# Designing a minibinder for CIC11C00000003294

The target is CIC11C00000003294: MLSTTPYYAVIFTSKLQDLSEEDLLLYAKLSDRMVELAADQDGYLGVDSARNEVGITVSYWRDLESIKEWKTNSEHTMARNQRKLFYKHYNTRIAVVEREYEFGLI

The starting binder is: DDDDDLFSFIRSFFSLSLLIQKIFKKLGLKVSIFYRMRKGKDENGDTIYIFRLYFRIGKNSKPLTFEFIFIKKQ

This is the structural model for those sequences.
Amino acid sequence: MLSTTPYYAVIFTSKLQDLSEEDLLLYAKLSDRMVELAADQDGYLGVDSARNEVGITVSYWRDLESIKEWKTNSEHTMARNQRKLFYKHYNTRIAVVEREYEFGLI
Amino acid sequence: DDDDDLFSFIRSFFSLSLLIQKIFKKLGLKVSIFYRMRKGKDENGDTIYIFRLYFRIGKNSKPLTFEFIFIKKQ
Repeated sequence: MLSTTPYYAVIFTSKLQDLSEEDLLLYAKLSDRMVELAADQDGYLGVDSARNEVGITVSYWRDLESIKEWKTNSEHTMARNQRKLFYKHYNTRIAVVEREYEFGLI
Repeated sequence: DDDDDLFSFIRSFFSLSLLIQKIFKKLGLKVSIFYRMRKGKDENGDTIYIFRLYFRIGKNSKPLTFEFIFIKKQ
């Protein structure tokens, strides 16, 4: 079980630009920093992420205040202008997780 | 010490995964990458992280799958 419900999910969906090797490495470096910052933050519960061509990252948070702090930290790590250089498209949704059911382990 | 193992791996993870995806894409192969991290408490109330990494390298009917699990106590 991730946490006692309810808790919150931040759903980030994206497609990358066709990046040069240099820009891909910069993107990877900034992404690593964002993962580290999120994991250290109070209220962080976890993350599920998958990427093939489309990337989907769902991070899980105790409350909306934790998400607000995360938004600030993520914007300091990767500015809005940099996001547009890296992504063709991205979208963020914030949702409440009211119930969780699980079978198996991944 | 043990802290360095997990976060050192994470620091290299995206660079390596994106490079691998780019290389295999040139060969007509898709690489699917999934990861999961969970932050919790152990029986003593200390923070623990569980990180799972899953690769799938596939061409149609017979994909190769690799799974790695890392656990860190802080």

Every structure and effect on binding described here comes from computation, not experiment.

## The helix and the strand edge

Step 1 changes binder Arg11, which forms a salt bridge with target Glu36, to His. Claim: this variant binds better than the parent sequence, the best design so far. Agree or disagree?

Result: Disagree; it is predicted to bind worse, with no reliable pose. Shorter and mostly uncharged, histidine probably cannot sustain the bridge. Only improvements are carried forward, so the parent sequence stays.

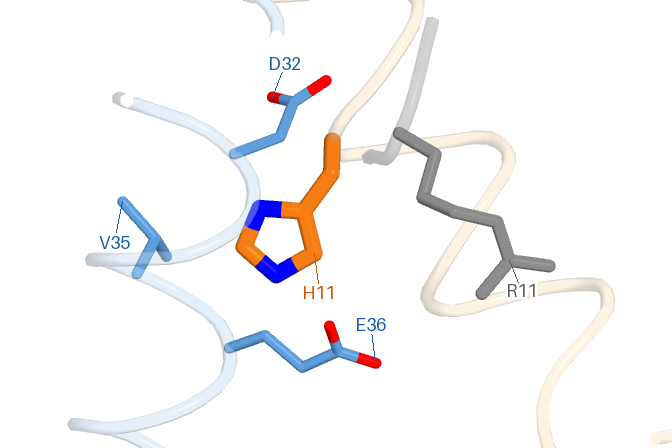
Arg11 to His beside target Asp32, Val35 and Glu36, with the old side chain gray, the new orange and the target blue. Only one of the repeated predictions is pictured each time, with dashes for its possible hydrogen bonds; the text counts only contacts that most of the models share.

Step 2 changes Lys39 to Arg. This binder lysine lies against target Tyr44 and hydrogen-bonds to the backbone of target Ala39, Gln41 and Leu45. How does predicted affinity respond?

Result: It holds steady. Arginine keeps the Leu45 bond and trades the other two for one to Tyr44's backbone, apparently an even exchange.

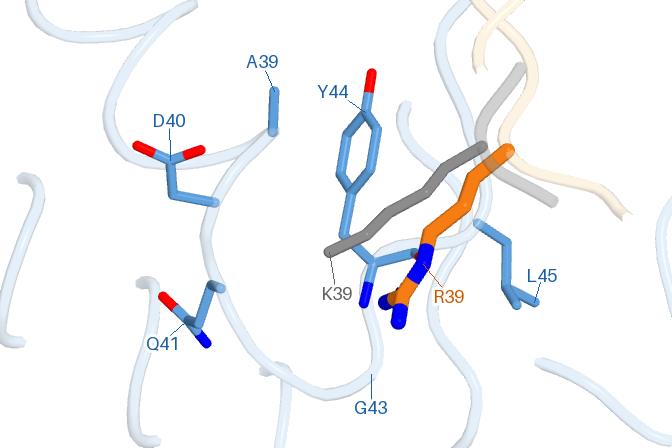
Lys39 to Arg near target Ala39, Gln41, Tyr44 and Leu45.

Step 3 changes Arg11 to Gln and Ile33 to Val. The arginine bridges to target Glu36, while the isoleucine pairs its backbone with target Arg51. Is this variant a stronger binder?

Result: No, it is predicted to be weaker. Val33 keeps the pairing, but Gln11 merely rests on target Asp32. The missing bridge is the likelier cause, though the changes are not separated.

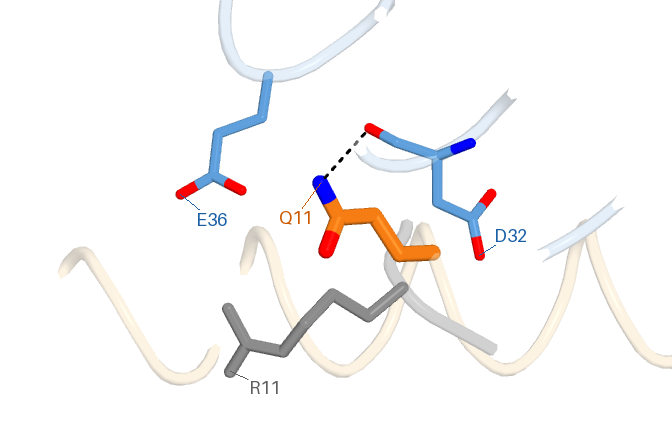
Arg11 to Gln beside target Asp32 and Glu36.

Step 4 changes Met37, whose backbone pairs with target Val47, to Phe. Suppose your budget covers only variants that improve binding. Does this qualify?

Result: It doesn't; predicted binding goes down, and no dependable pose emerges. A rigid ring may be too bulky beside the paired strands.

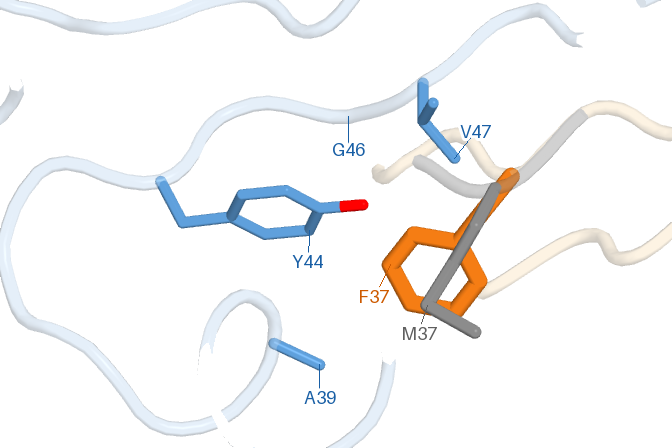
Met37 to Phe near target Ala39, Tyr44 and Val47.

## The helix face and its neighbors

Step 5 changes Leu18, which sits against target Leu24, Tyr27 and Ala28, to Arg. Claim: this binds better than the parent sequence. Agree or disagree?

Result: Agree; it is predicted to bind far better and becomes the parent sequence. Arg18 still touches Ala28 and adds a salt bridge with target Asp32, while binder Leu6 and Phe7 gain contact with target Asp40. Matching this acidic helix seems to outweigh several polar contacts lost around target Arg51 to Glu53.

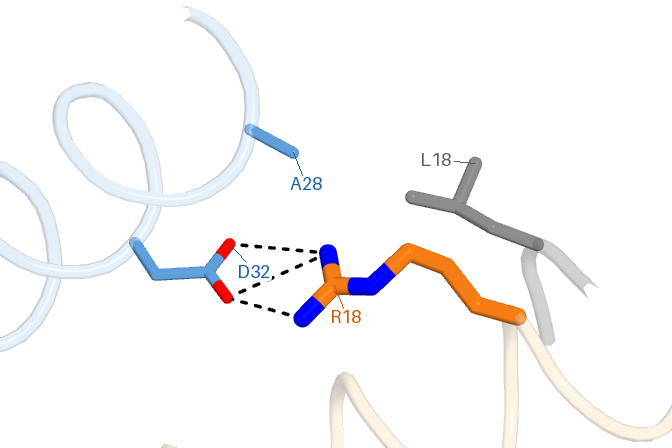
Leu18 to Arg beside target Ala28 and Asp32.

Step 6 changes Leu6 to Tyr and Phe7 to Ile. Leu6 touches target Ala39 and Asp40, and Phe7 touches target Glu36 and Asp40. What happens to predicted affinity?

Result: It falls sharply. Tyr6 gains a hydrogen bond to target Tyr44, but Ile7 and binder Ile10 both leave Glu36. The helix may sit less snugly, through either change.

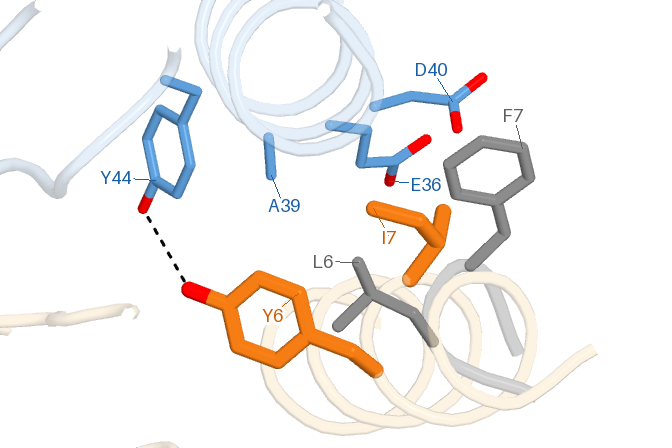
Leu6 to Tyr and Phe7 to Ile near target Glu36, Ala39, Asp40 and Tyr44.

Step 7 changes Phe14 to Gln and Arg52 to Phe. Phe14 covers target Asp32 and Val35; Arg52 touches target Ile106 and hydrogen-bonds to its backbone. Is the variant stronger?

Result: No, it is much weaker in the prediction. The binder shifts, Gln14 finds no lasting partner, and Phe52 touches Ile106 without the bond. Either loss could be responsible.

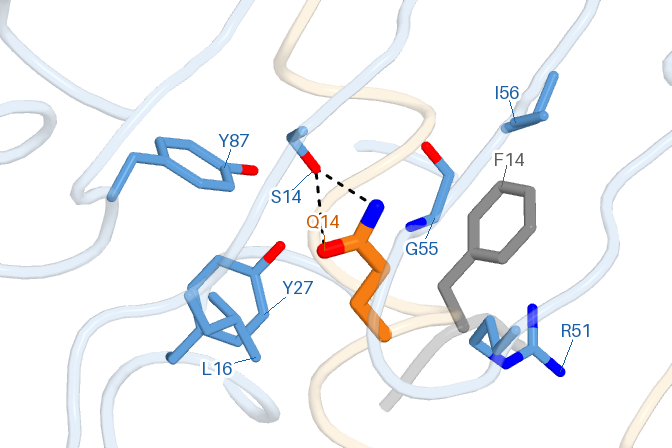
Phe14 to Gln, overlaid on the variant's pose, with target residues including Leu16, Tyr27 and Arg51.

Step 8 changes Phe7 to Trp and Arg36 to Ser. Phe7 lies on target Glu36 and Asp40, and Arg36 forms a salt bridge with target Asp48. Does this earn a place in the budget?

Result: It doesn't; expected binding goes down. Trp7 reaches target Val35, Glu36 and Ala39, but binder Leu6 loses its contacts. Ser36 touches Asp48 without a charge to offer, which may contribute.

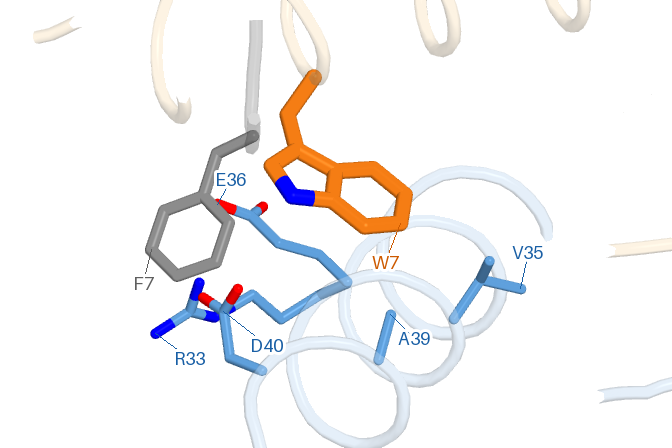
Phe7 to Trp near target Val35, Glu36, Ala39 and Asp40.

## Aromatic rings and arginines across the interface

Step 9 changes Tyr35 to Phe. The tyrosine rests on target Val47 and Ser49, pairing its backbone with the latter. Claim: this improves on the parent sequence. Agree or disagree?

Result: Disagree; it is predicted to bind far worse. Phe35 keeps all those contacts, although binder Leu6 loses its own. The contacts do not explain why the hydroxyl matters so much.

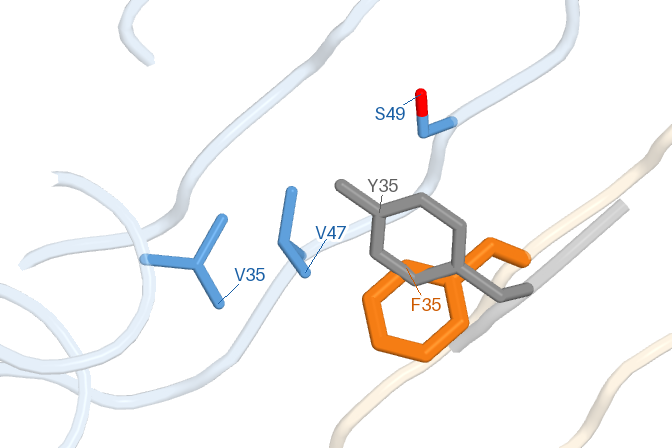
Tyr35 to Phe beside target Val35, Val47 and Ser49.

Step 10 changes Phe14, which covers target Asp32 and Val35, to Asp. Which way does predicted affinity move?

Result: It falls steeply, and the pose becomes uncertain. The change removes a nonpolar ring from Val35 and would put a negative charge beside Asp32, both plausible penalties.

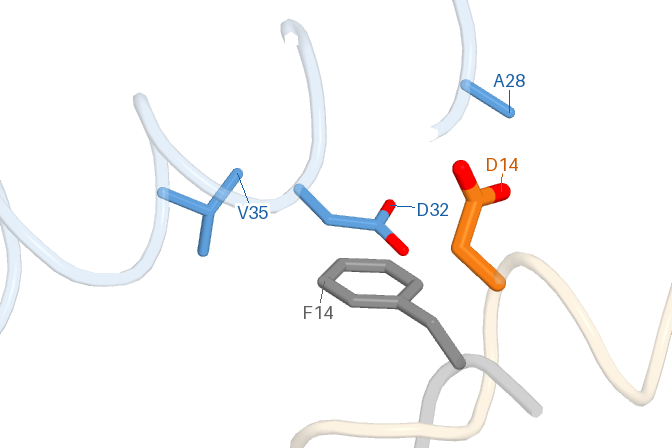
Phe14 to Asp, overlaid on the parent's pose, near target Ala28, Asp32 and Val35.

Step 11 changes Arg36, a salt-bridge partner of target Asp48, to Gln. Is this a stronger binder?

Result: No, it is computed to be much weaker. Gln36 still hydrogen-bonds to Asp48, suggesting that a neutral bond cannot replace the charge pairing.

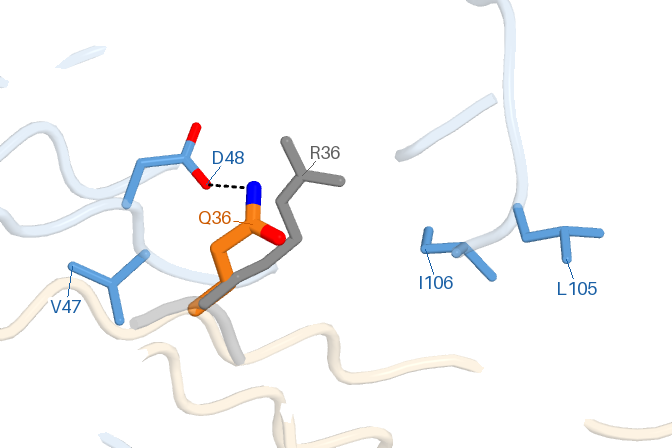
Arg36 to Gln near target Val47, Asp48 and Ile106.

Step 12 changes Phe14 to Tyr and Arg52 to Met. The ring lies on target Asp32 and Val35, and the arginine bonds to the backbone of target Ile106. Would you spend the budget here?

Result: No; predicted binding drops a long way. Tyr14 extends its contacts to target Ala28 and Ser31, while Met52 touches Ile106 but loses the bond. That loss is a suspect, though tyrosine may share the blame.

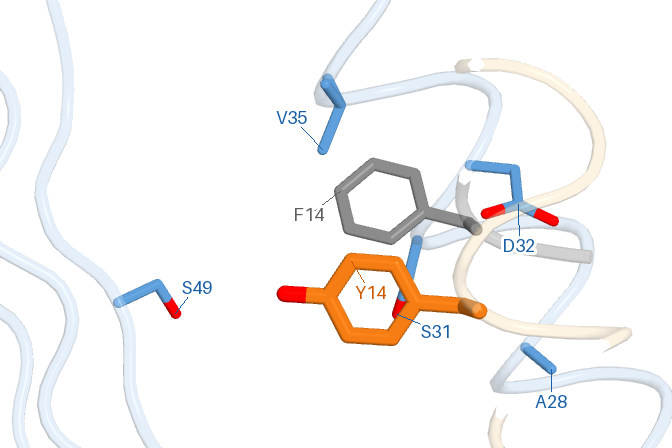
Phe14 to Tyr near target Ala28, Ser31, Asp32 and Val35.

Step 13 changes only Arg52, with its bond to target Ile106, to Gln. Claim: this beats the parent sequence. Agree or disagree?

Result: Disagree; modelled binding is far worse. Gln52 touches Ile106 without bonding to it. With this position isolated, arginine's reach and charge appear important at the end of the target chain.

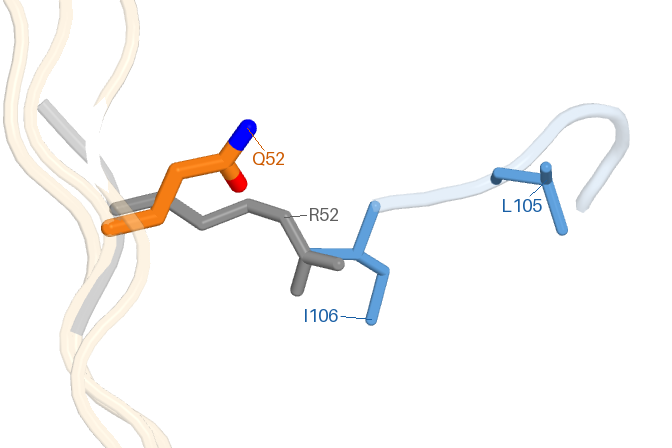
Arg52 to Gln beside target Leu105 and Ile106.

Step 14 changes Phe34 to Asn and Tyr54 to Phe. Phe34 lies across target Asp48, Ser49 and Ala50, while Tyr54 grazes target Leu105 and Ile106. What becomes of predicted affinity?

Result: It falls sharply. Asn34 bonds to the backbone of target Arg51 but, of its former partners, keeps only Ala50; Phe54 just brushes Ile106. Reduced coverage of the target strand may be the cost, though neither change is tested alone.

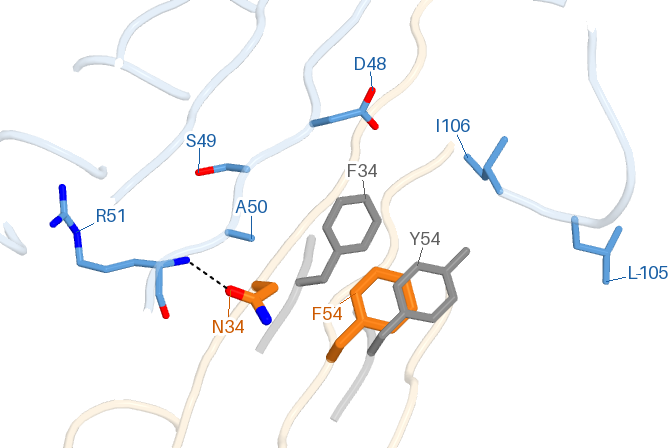
Phe34 to Asn and Tyr54 to Phe near target Asp48, Ala50, Arg51 and Ile106.

Step 15 changes Arg36, bridged to target Asp48, to Ile. Is the variant stronger than the parent sequence?

Result: No, it is predicted to be much weaker, with no trustworthy pose. Like serine and glutamine, isoleucine cannot supply the positive charge that Asp48 seems to favor.

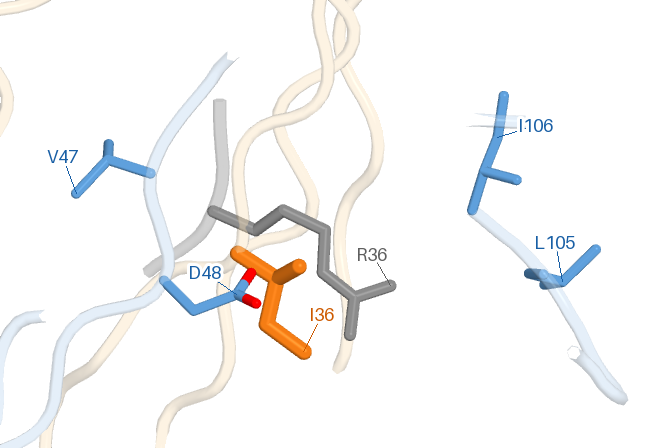
Arg36 to Ile, overlaid on the parent's pose, near target Val47, Asp48 and Ile106.

## The helix's N-terminal turns and the sheet

Step 16 changes Leu6 to Ala and Glu67 to Leu. Leu6 touches target Ala39 and Asp40; Glu67 has no consistent partner. Does this qualify for the budget?

Result: It doesn't; predicted binding goes far down. The binder docks differently, with Ala6 making no stable contact and Leu67 against target Asp48, Ser49 and Ile56. A weakened helix contact or a competing greasy patch could be the cause.

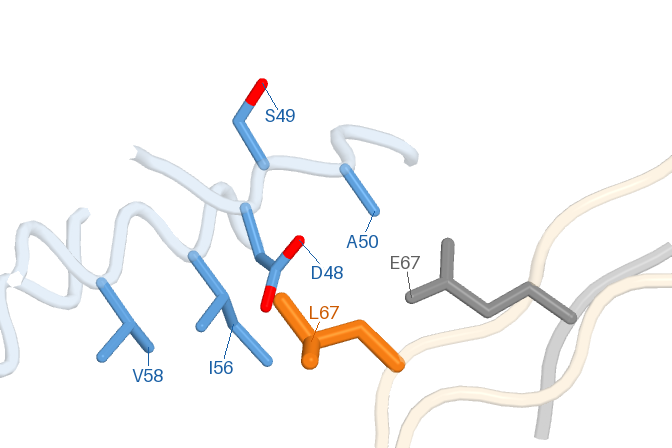
Glu67 to Leu, overlaid on the variant's pose, near target Asp48, Ser49 and Ile56.

Step 17 changes Ile33 to Met and Arg52 to Ser. Ile33 now only skims target Ser49, Ala50 and Arg51, while Arg52 bonds to target Ile106. Claim: this binds better. Agree or disagree?

Result: Disagree; it is expected to bind worse. Met33 stays just as peripheral, and Ser52 hardly reaches Ile106. The lost bond probably contributes, as with the other replacements for Arg52.

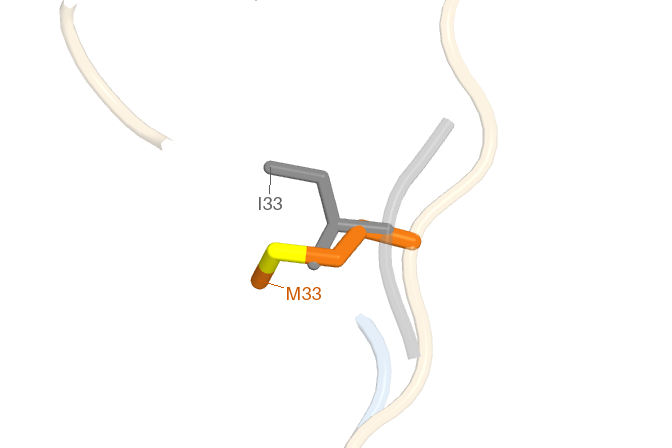
Ile33 to Met, with no target residue close enough to be drawn.

Step 18 changes Ile10 to Ala and Phe14 to Tyr. Ile10 touches target Glu36, and Phe14 covers target Asp32 and Val35. How does predicted affinity change?

Result: It falls steeply. The pose shifts, Ala10 loses touch, and Tyr14 bonds to target Ser49 and the Ala50 backbone. Together the changes seem to unseat the helix.

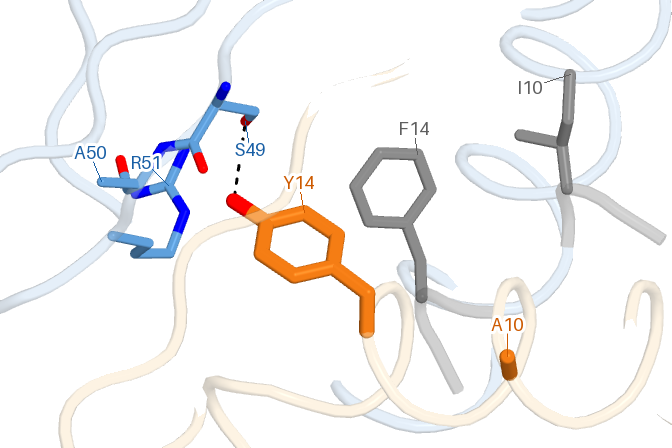
Ile10 to Ala and Phe14 to Tyr, overlaid on the variant's pose, near target Ser49, Ala50 and Arg51.

Step 19 changes Asp3 to Arg and Met37 to Ile. Asp3 sits near the like-charged target Asp40; Met37 touches target Ala39 and Tyr44 and pairs its backbone with target Val47. Is this a stronger binder?

Result: Yes, it is predicted to be stronger, and both changes are kept. Arg3 turns a repulsion into a salt bridge with Asp40, while Ile37 keeps the pairing and nestles against Val47. Either or both may supply the gain.

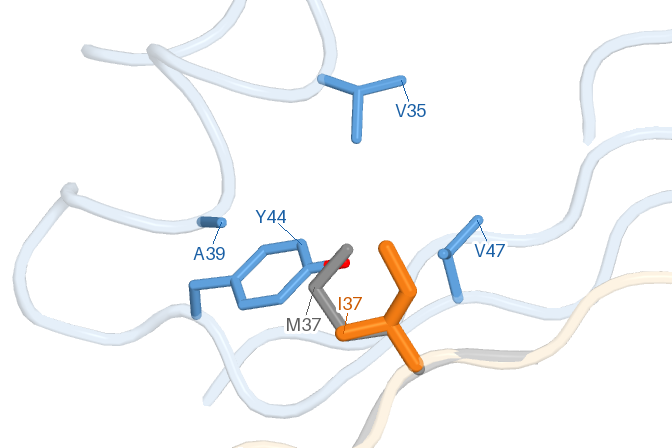
Met37 to Ile near target Val35, Ala39, Tyr44 and Val47.

## What the target favors

The best design carries Arg3, Arg18 and Ile37. It has a confidently modelled interface and is predicted to bind far better than the start.

Its sequence is: DDRDDLFSFIRSFFSLSRLIQKIFKKLGLKVSIFYRIRKGKDENGDTIYIFRLYFRIGKNSKPLTFEFIFIKKQ

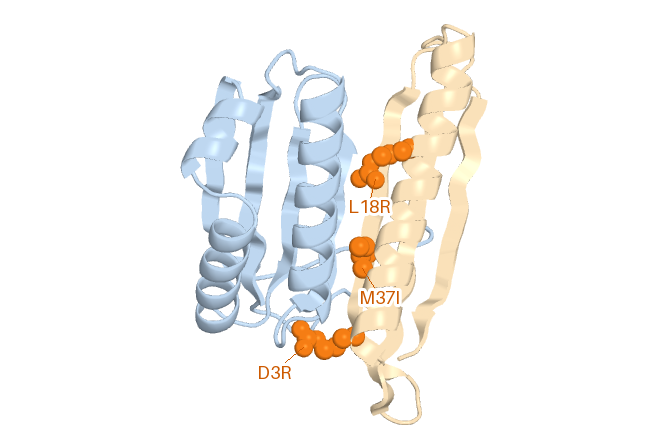
The final complex, with the target pale blue, the binder pale orange and the side chains that differ from the start as orange spheres.

The predictions favor a binder helix that meets the target's acidic helix with positive charges: Arg18 at Asp32, Arg11 at Glu36 and, less certainly, Arg3 at Asp40. Between them, large nonpolar side chains at binder positions 6, 7, 10 and 14 cover the target surface from Asp32 to Asp40.

They also favor a binder strand paired with target Leu45, Val47 and Ser49. On the binder, that means Tyr35 with its hydroxyl, Arg36 facing target Asp48, isoleucine or methionine at 37, and lysine or arginine at 39. Binder Arg38, never varied, also bridges to Asp48, and Arg52 holds the backbone of target Ile106.

The models argue against neutral replacements for binder Arg11, Arg36 and Arg52, an acid at position 14, phenylalanine at 35 or 37, and probably smaller side chains on the helix face.